Engineer: One arginine on the target, adenylate kinase from Candidatus Uhrbacteria, meets both helices of the starting minibinder.

Target: MPKLIIGLVGQAGCGKGTAANFLKENYQAGYIRFSAILGDILESLAVTKTRENFIKISGAVRQEFGEDVLSYAVERVALNTPEDIVIVDGIRRPEDIVALEPLPQFKLVAIQVSPELRFERMKKRGEKAEESQMSWEQFQKEGQAPTEVTIPSVMSRAWKTIENEGTKEAFESTVREMMTELGF

Starting binder: SLEDLQDQLDELIDEFIDVGALFERAARQDDDARRARLEAAVEEADARFDRIERAYEEELEEEEQ

Predicted starting complex, target first:
Amino acid sequence: MPKLIIGLVGQAGCGKGTAANFLKENYQAGYIRFSAILGDILESLAVTKTRENFIKISGAVRQEFGEDVLSYAVERVALNTPEDIVIVDGIRRPEDIVALEPLPQFKLVAIQVSPELRFERMKKRGEKAEESQMSWEQFQKEGQAPTEVTIPSVMSRAWKTIENEGTKEAFESTVREMMTELGF
Amino acid sequence: SLEDLQDQLDELIDEFIDVGALFERAARQDDDARRARLEAAVEEADARFDRIERAYEEELEEEEQ
Repeated sequence: MPKLIIGLVGQAGCGKGTAANFLKENYQAGYIRFSAILGDILESLAVTKTRENFIKISGAVRQEFGEDVLSYAVERVALNTPEDIVIVDGIRRPEDIVALEPLPQFKLVAIQVSPELRFERMKKRGEKAEESQMSWEQFQKEGQAPTEVTIPSVMSRAWKTIENEGTKEAFESTVREMMTELGF
Repeated sequence: SLEDLQDQLDELIDEFIDVGALFERAARQDDDARRARLEAAVEEADARFDRIERAYEEELEEEEQ
């Protein structure tokens, strides 16, 4: 049973990957992602892990077992993880944390970055992915997609909001300070 | 980097599982307008996935040379 479960939430380009990697490398954190749970189900059924099949299985389990069913699945995996610290990634909606929020060791951490800086970071990433042509208007439109609009409401429920406006090293120092506050 | 591109692919898969929940909700509410918006979002996410997957394969080839 872990001593700490950190939920990470933030808008695209916020630096969730940097925080997760820092915690994995410096605190030996375990890592859980919602998509991996569904992928394991598809694999157990011998169903190919295609984008369409992820959509289908997600909808089916939520239809039959509740919109919050995956939060309970993540809770079970997290509580059985051998590491002292576990990261939960892929949080996008309030339903994703229903089972986790009551846990005393659960800490939801929001990562905040100004829209302008997130846009610049995503443009830089996209140069290799042929997304360097993204306009400011397209960036704002993608932030309003049905899959993205709930993220700010989840961020508002965070135990702590940390900012990632500077260097990678400054952000990693912020994460380390947060961990010291939590007793690690 | 390959790690960064893989993280982006994983984020897109998380978006696809979110779409599954939203399609189920739209069907239950008989909401054709929301379904249409979701279909458009899926098409955009599919296009992003394909572009990032190609970039991943190209970076793999560069590292193997």

Analyst: That is target Arg51. Every structure and binding outcome here is inferred by computation, and none is measured.

Engineer: With the starting design as the reference, how does D10F/E59W rank?

Analyst: The reference is predicted to bind far more strongly. Binder Asp10, in the first helix, rests against target Arg33, and binder Glu59, in the second, pairs with target Lys128. Aromatics may suit these basic partners poorly, but the variant has no reliable pose to check.

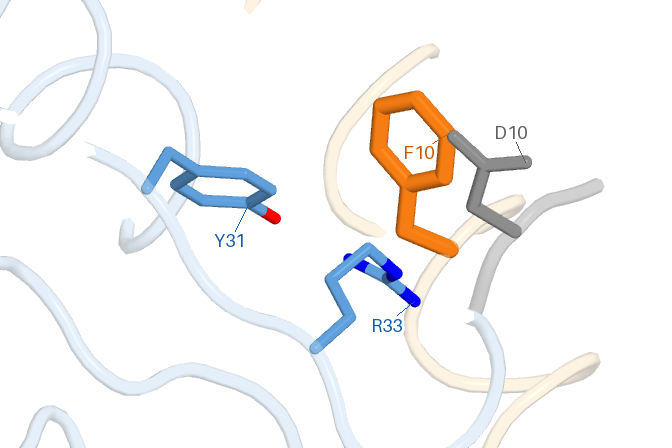
D10F beside target Tyr31 and Arg33, with old side chains gray, new ones orange and target residues blue. Only one of the repeated predictions is pictured each time, with dashes for its possible hydrogen bonds; some don't hold up in repeat predictions, and the text doesn't count them.

Engineer: Is E11K/D14F an improvement?

Analyst: No, a large predicted step backward, again without a dependable pose. The substitutions remove first-helix acids that form salt bridges with target Lys16 and Arg33, so charge mismatch is a plausible cause.

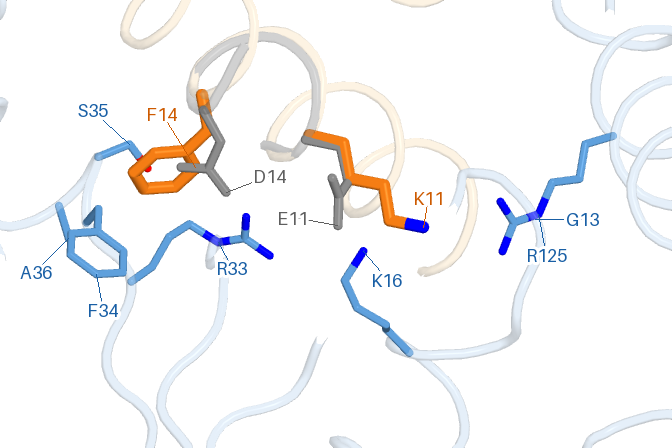
E11K/D14F laid onto the earlier pose, near target Lys16, Arg33 and Ser35.

Engineer: Does the binder attach better after Q8M/F16L?

Analyst: Yes, it is predicted to, and this becomes the reference. In the first helix, Met8 keeps the contact with target Arg125 and adds Gly126, perhaps because its flexible, nonpolar chain fits there. The smaller binder Leu16 stays against target Arg51 but leaves Ile55. Neither substitution can be credited alone.

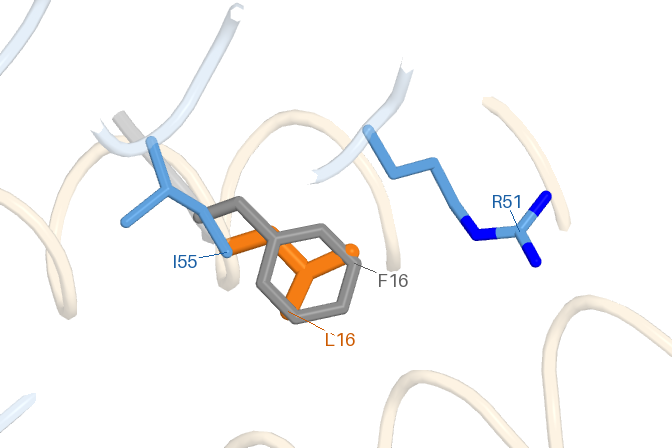
F16L beside target Arg51 and Ile55.

Engineer: Which binds more strongly, A41Q/F49Y or the reference?

Analyst: The variant, by a wide computed margin, so it takes over. Both substitutions are in the second helix. Ala41 has no lasting contact, whereas the longer, polar Gln41 reaches target Ala145 and hydrogen-bonds to Thr147, which may explain the gain. Binder Tyr49 lies against target Arg51 as phenylalanine does.

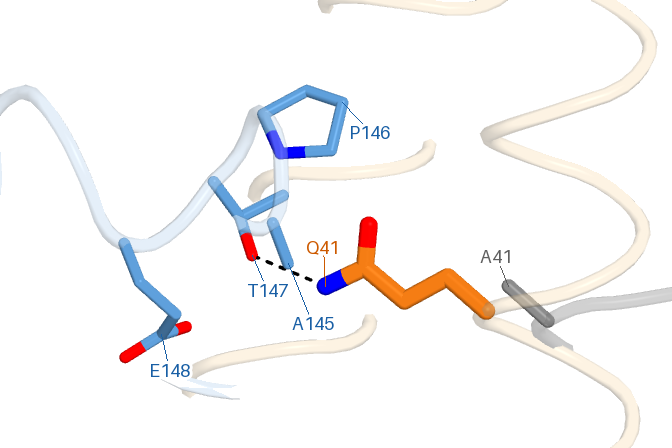
A41Q near target Ala145, Pro146, Thr147 and Glu148.

Engineer: Does V19L/D46N improve on that?

Analyst: No, it is a predicted step backward. Binder Leu19 touches target Thr147 as valine does, but binder Leu22 and Gln41 lose their contacts with it, possibly through crowding. In the second helix, Asn46 trades a salt bridge with target Arg51 for hydrogen bonds.

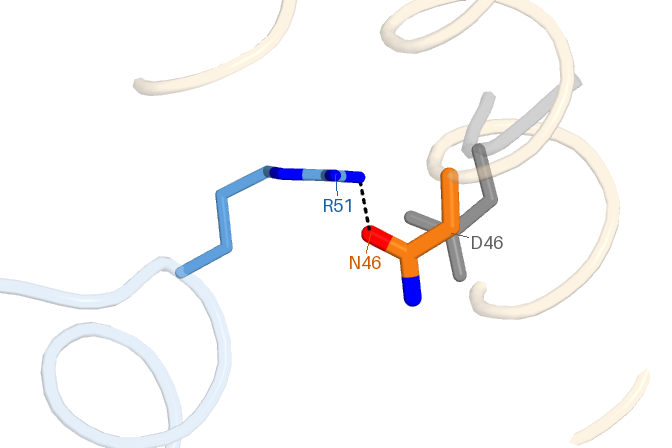
D46N beside target Arg51.

Engineer: Is attachment better after I17L/R48K?

Analyst: No, it is modelled as about the same, and the reference stays. Both are conservative. Binder Leu17 keeps isoleucine's place against target Ser35, Leu38, Phe54 and Ser58, adding Phe34. Binder Lys48 preserves the salt bridges to target Glu131 and Glu142.

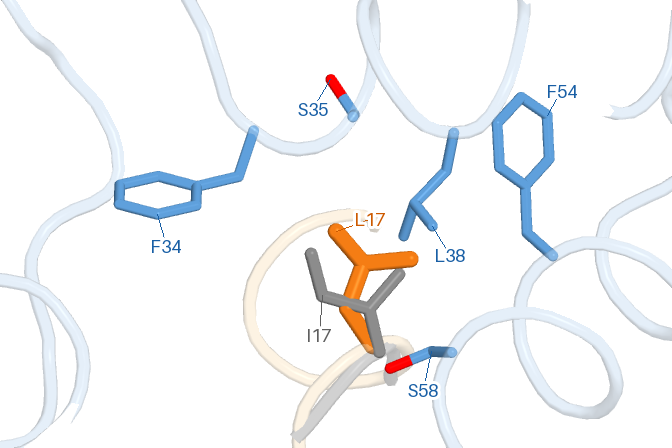
I17L among target Phe34, Ser35, Leu38, Phe54 and Ser58.

Engineer: Where does G20I/E44W rank?

Analyst: Far below the reference in predicted binding. Binder Gly20 only grazes target Ile55 and Gly59, while isoleucine presses on both and on Ser58. Binder Trp44 replaces a likely repulsion from target Glu142 with a hydrogen bond. Yet first-helix contacts with target Arg33, Arg93 and Arg125 are lost, suggesting that the bulk shifts the binder.

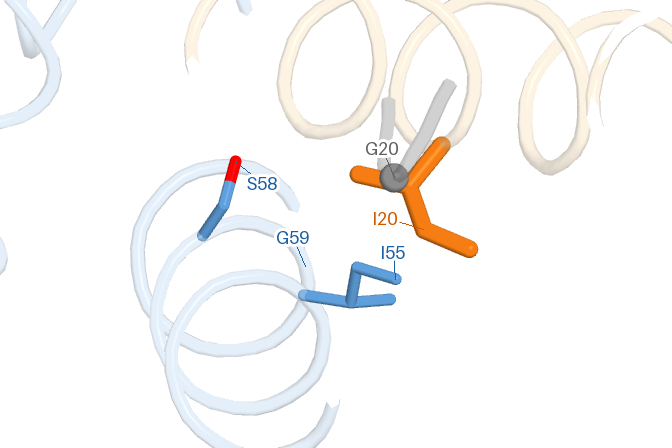
G20I against target Ile55, Ser58 and Gly59.

Engineer: Would D10E/D14Y/F23Y/I52L be an improvement?

Analyst: No, it is predicted to be much worse. Binder Glu10 keeps its salt bridge to target Arg33 but nears the like-charged Asp89. Binder Tyr14 gives up its own bridge to Arg33 for contacts with target Phe34, Gly90 and Arg92. Binder Tyr23 leaves target Ile55, and binder Leu52 moves from target Ala129 to Glu131. Poorer charge pairing may contribute.

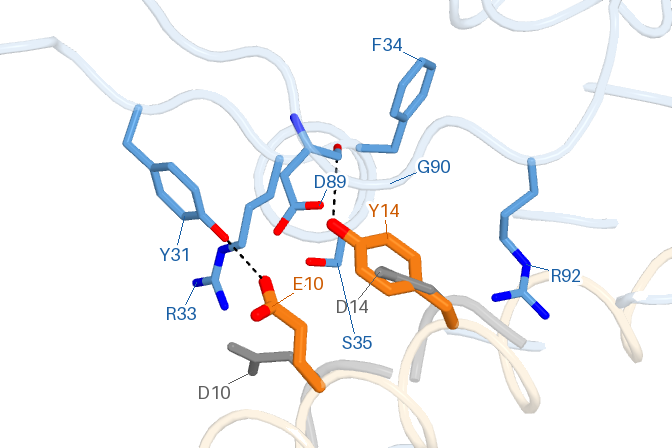
D10E/D14Y near target Arg33, Phe34, Asp89, Gly90 and Arg92.

Engineer: Does E15M/E24A/L38M/E59A attach better?

Analyst: No, far less well by prediction, with no trustworthy pose. Removing binder Glu15 could ease repulsion from target Glu148. However, the alanines remove side chains that meet target Gly59, Gln63 and Lys128, and Met38 replaces a leucine against target Pro146. The cause remains unresolved.

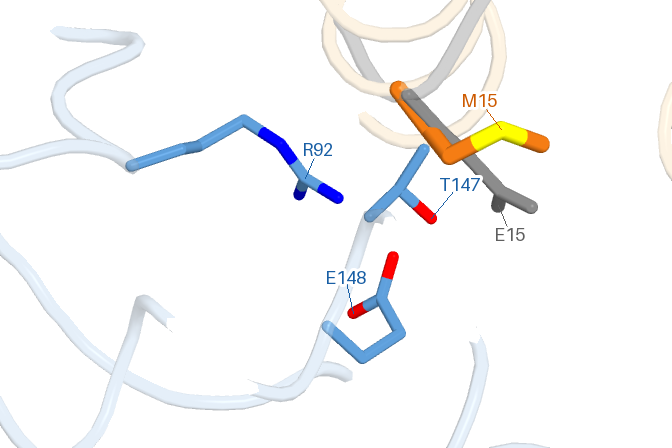
E15M near target Arg92, Thr147 and Glu148.

Engineer: How does E11D/I13L/D18L/L22F compare with the reference?

Analyst: The reference is expected to bind much more strongly. Along the first helix, Asp11 switches from target Arg125 to Arg33, and Leu13 from target Arg51 to Ser35 and Phe54. Binder Phe22 adds target Arg93. Binder Leu18 still packs, but cannot form aspartate's salt bridges to target Arg62 and Arg92, a likely cost.

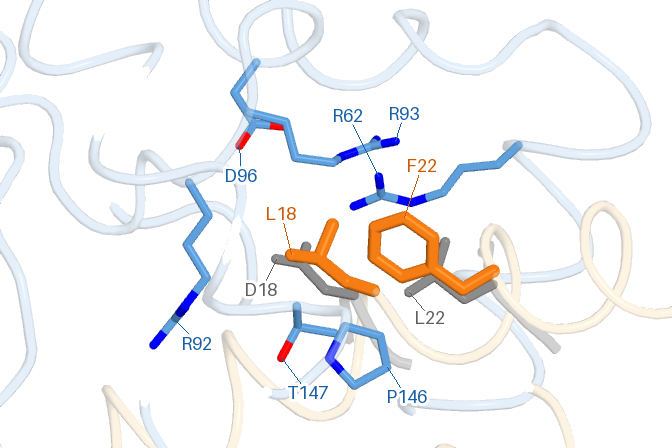
D18L/L22F near target Arg62, Arg92, Arg93, Pro146 and Thr147.

Engineer: Is L5Y/I17L/R28H/D46N a step forward?

Analyst: Yes, a predicted improvement, and the new reference. Binder Tyr5 only brushes target Arg125 and Lys128, and binder Leu17 again adds target Phe34. Binder His28 keeps touching target Gln63 without arginine's hydrogen bond, while binder Asn46 hydrogen-bonds to target Arg51. These contacts do not clearly explain the gain, but D46N is evidently tolerable here, so it may not be what hurts V19L/D46N.

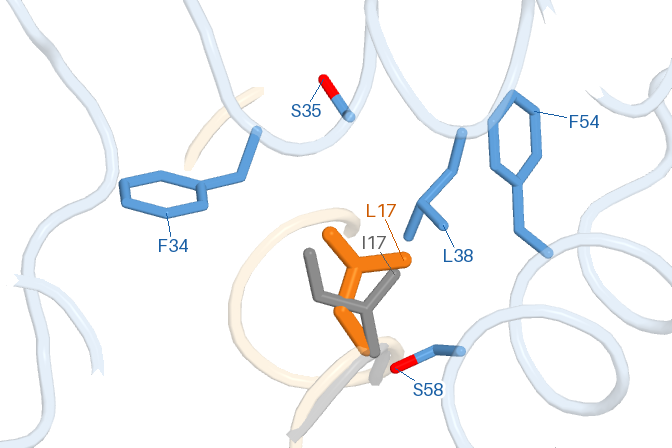
I17L beside target Phe34, Ser35, Leu38, Phe54 and Ser58.

Engineer: Does E15Q/D18T make it attach better?

Analyst: No, predicted attachment is far weaker. Binder Gln15 turns a like-charge encounter with target Glu148 into a hydrogen bond. Neutral Thr18, though, loses the salt bridges to target Arg62 and Arg92, which probably outweighs that.

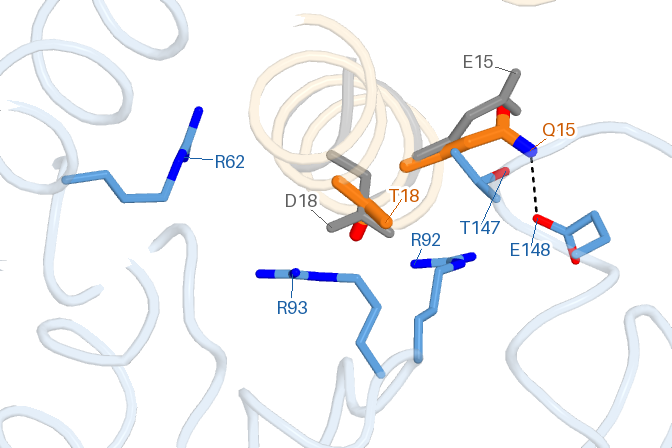
E15Q/D18T near target Arg62, Arg92, Arg93, Thr147 and Glu148.

Engineer: And how does E15Q/D18V rank?

Analyst: The reference is predicted to be stronger, though by less. Binder Gln15 again bonds to target Glu148, and binder Val18 touches target Arg92, Arg93 and Thr147 without salt bridges. Threonine has the same partners, so its contacts leave valine's milder loss unexplained.

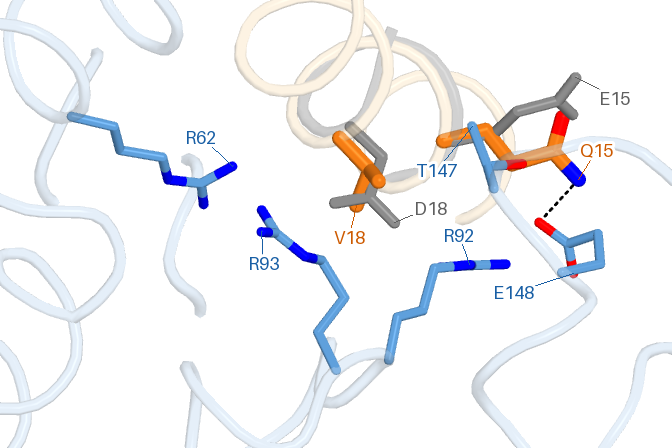
E15Q/D18V near target Arg62, Arg92, Arg93, Thr147 and Glu148.

Engineer: Is Y5V/D10Y/L17V/I52W an improvement?

Analyst: No, a large computed setback. Binder Val5 makes no stable contact, binder Tyr10 loses the salt bridge to target Arg33, and the shorter Val17 withdraws from target Phe34, Ser35 and Arg62. Binder Trp52 spreads from target Ala129 to Arg125, Gly126 and Glu131, apparently without compensating.

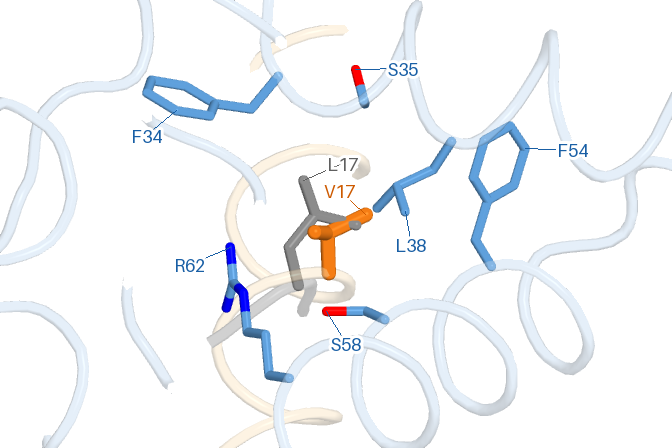
L17V among target Phe34, Ser35, Leu38, Phe54, Ser58 and Arg62.

Engineer: Does the binder attach better with E3H/D14Y/L16V/A21H?

Analyst: No, it is predicted to do far worse, and its placement is uncertain. Binder Glu3 is peripheral, but Tyr14 removes a salt bridge to target Arg33, and Val16 shortens a side chain against target Arg51 and Ile55. Binder His21 may crowd target Ser58, Gly59 and Arg62, which alanine just skims.

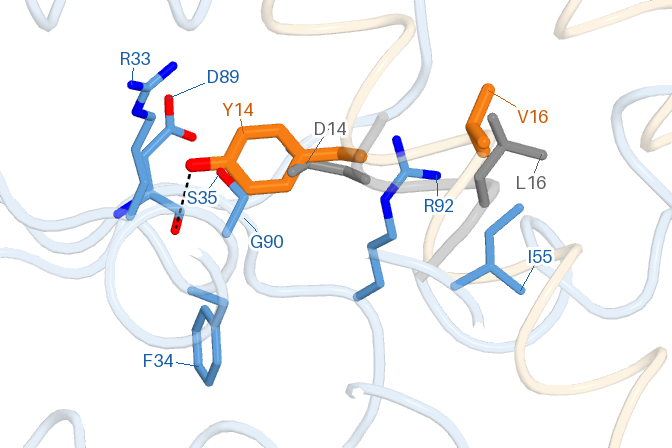
D14Y/L16V near target Arg33, Phe34, Ile55 and Arg92.

Engineer: Which design is best overall?

Analyst: The one carrying L5Y/Q8M/F16L/I17L/R28H/A41Q/D46N/F49Y. It has a confidently modelled interface and far stronger predicted binding than the start.

Final binder: SLEDYQDMLDELIDELLDVGALFERAAHQDDDARRARLEAQVEEANARYDRIERAYEEELEEEEQ

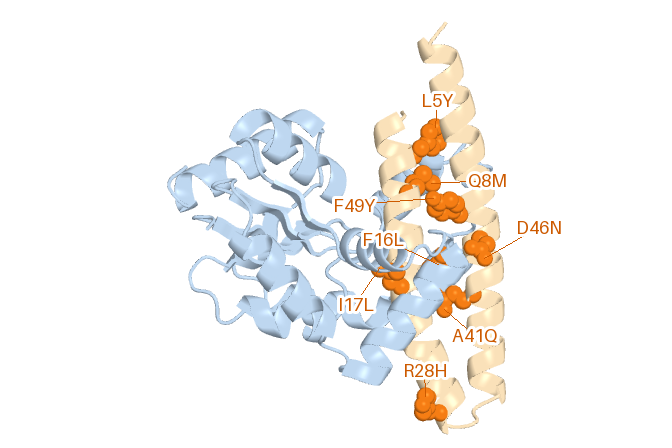
The final complex, with the target pale blue, the binder pale orange and side chains that differ from the start as orange spheres.

Engineer: What does this target want from a binder?

Analyst: The predictions favor acids facing its arginines: binder Asp10 and Asp14 at target Arg33, Glu11 at target Arg125, and Asp18 at target Arg62 and Arg92. They favor leucine or isoleucine at binder position 17, against target Leu38 and Phe54. The best design also surrounds target Arg51 with binder Leu16, Asn46, Tyr49 and Asp50, lays binder Met8 on target Arg125 and Gly126, and reaches target Thr147 with the polar binder Gln41.

Variants that strip those acids, shorten position 17 or add bulk at binder positions 20 and 21 all rank lower, even when they gain contacts. Because the substitutions come in groups, each single-position preference remains an inference.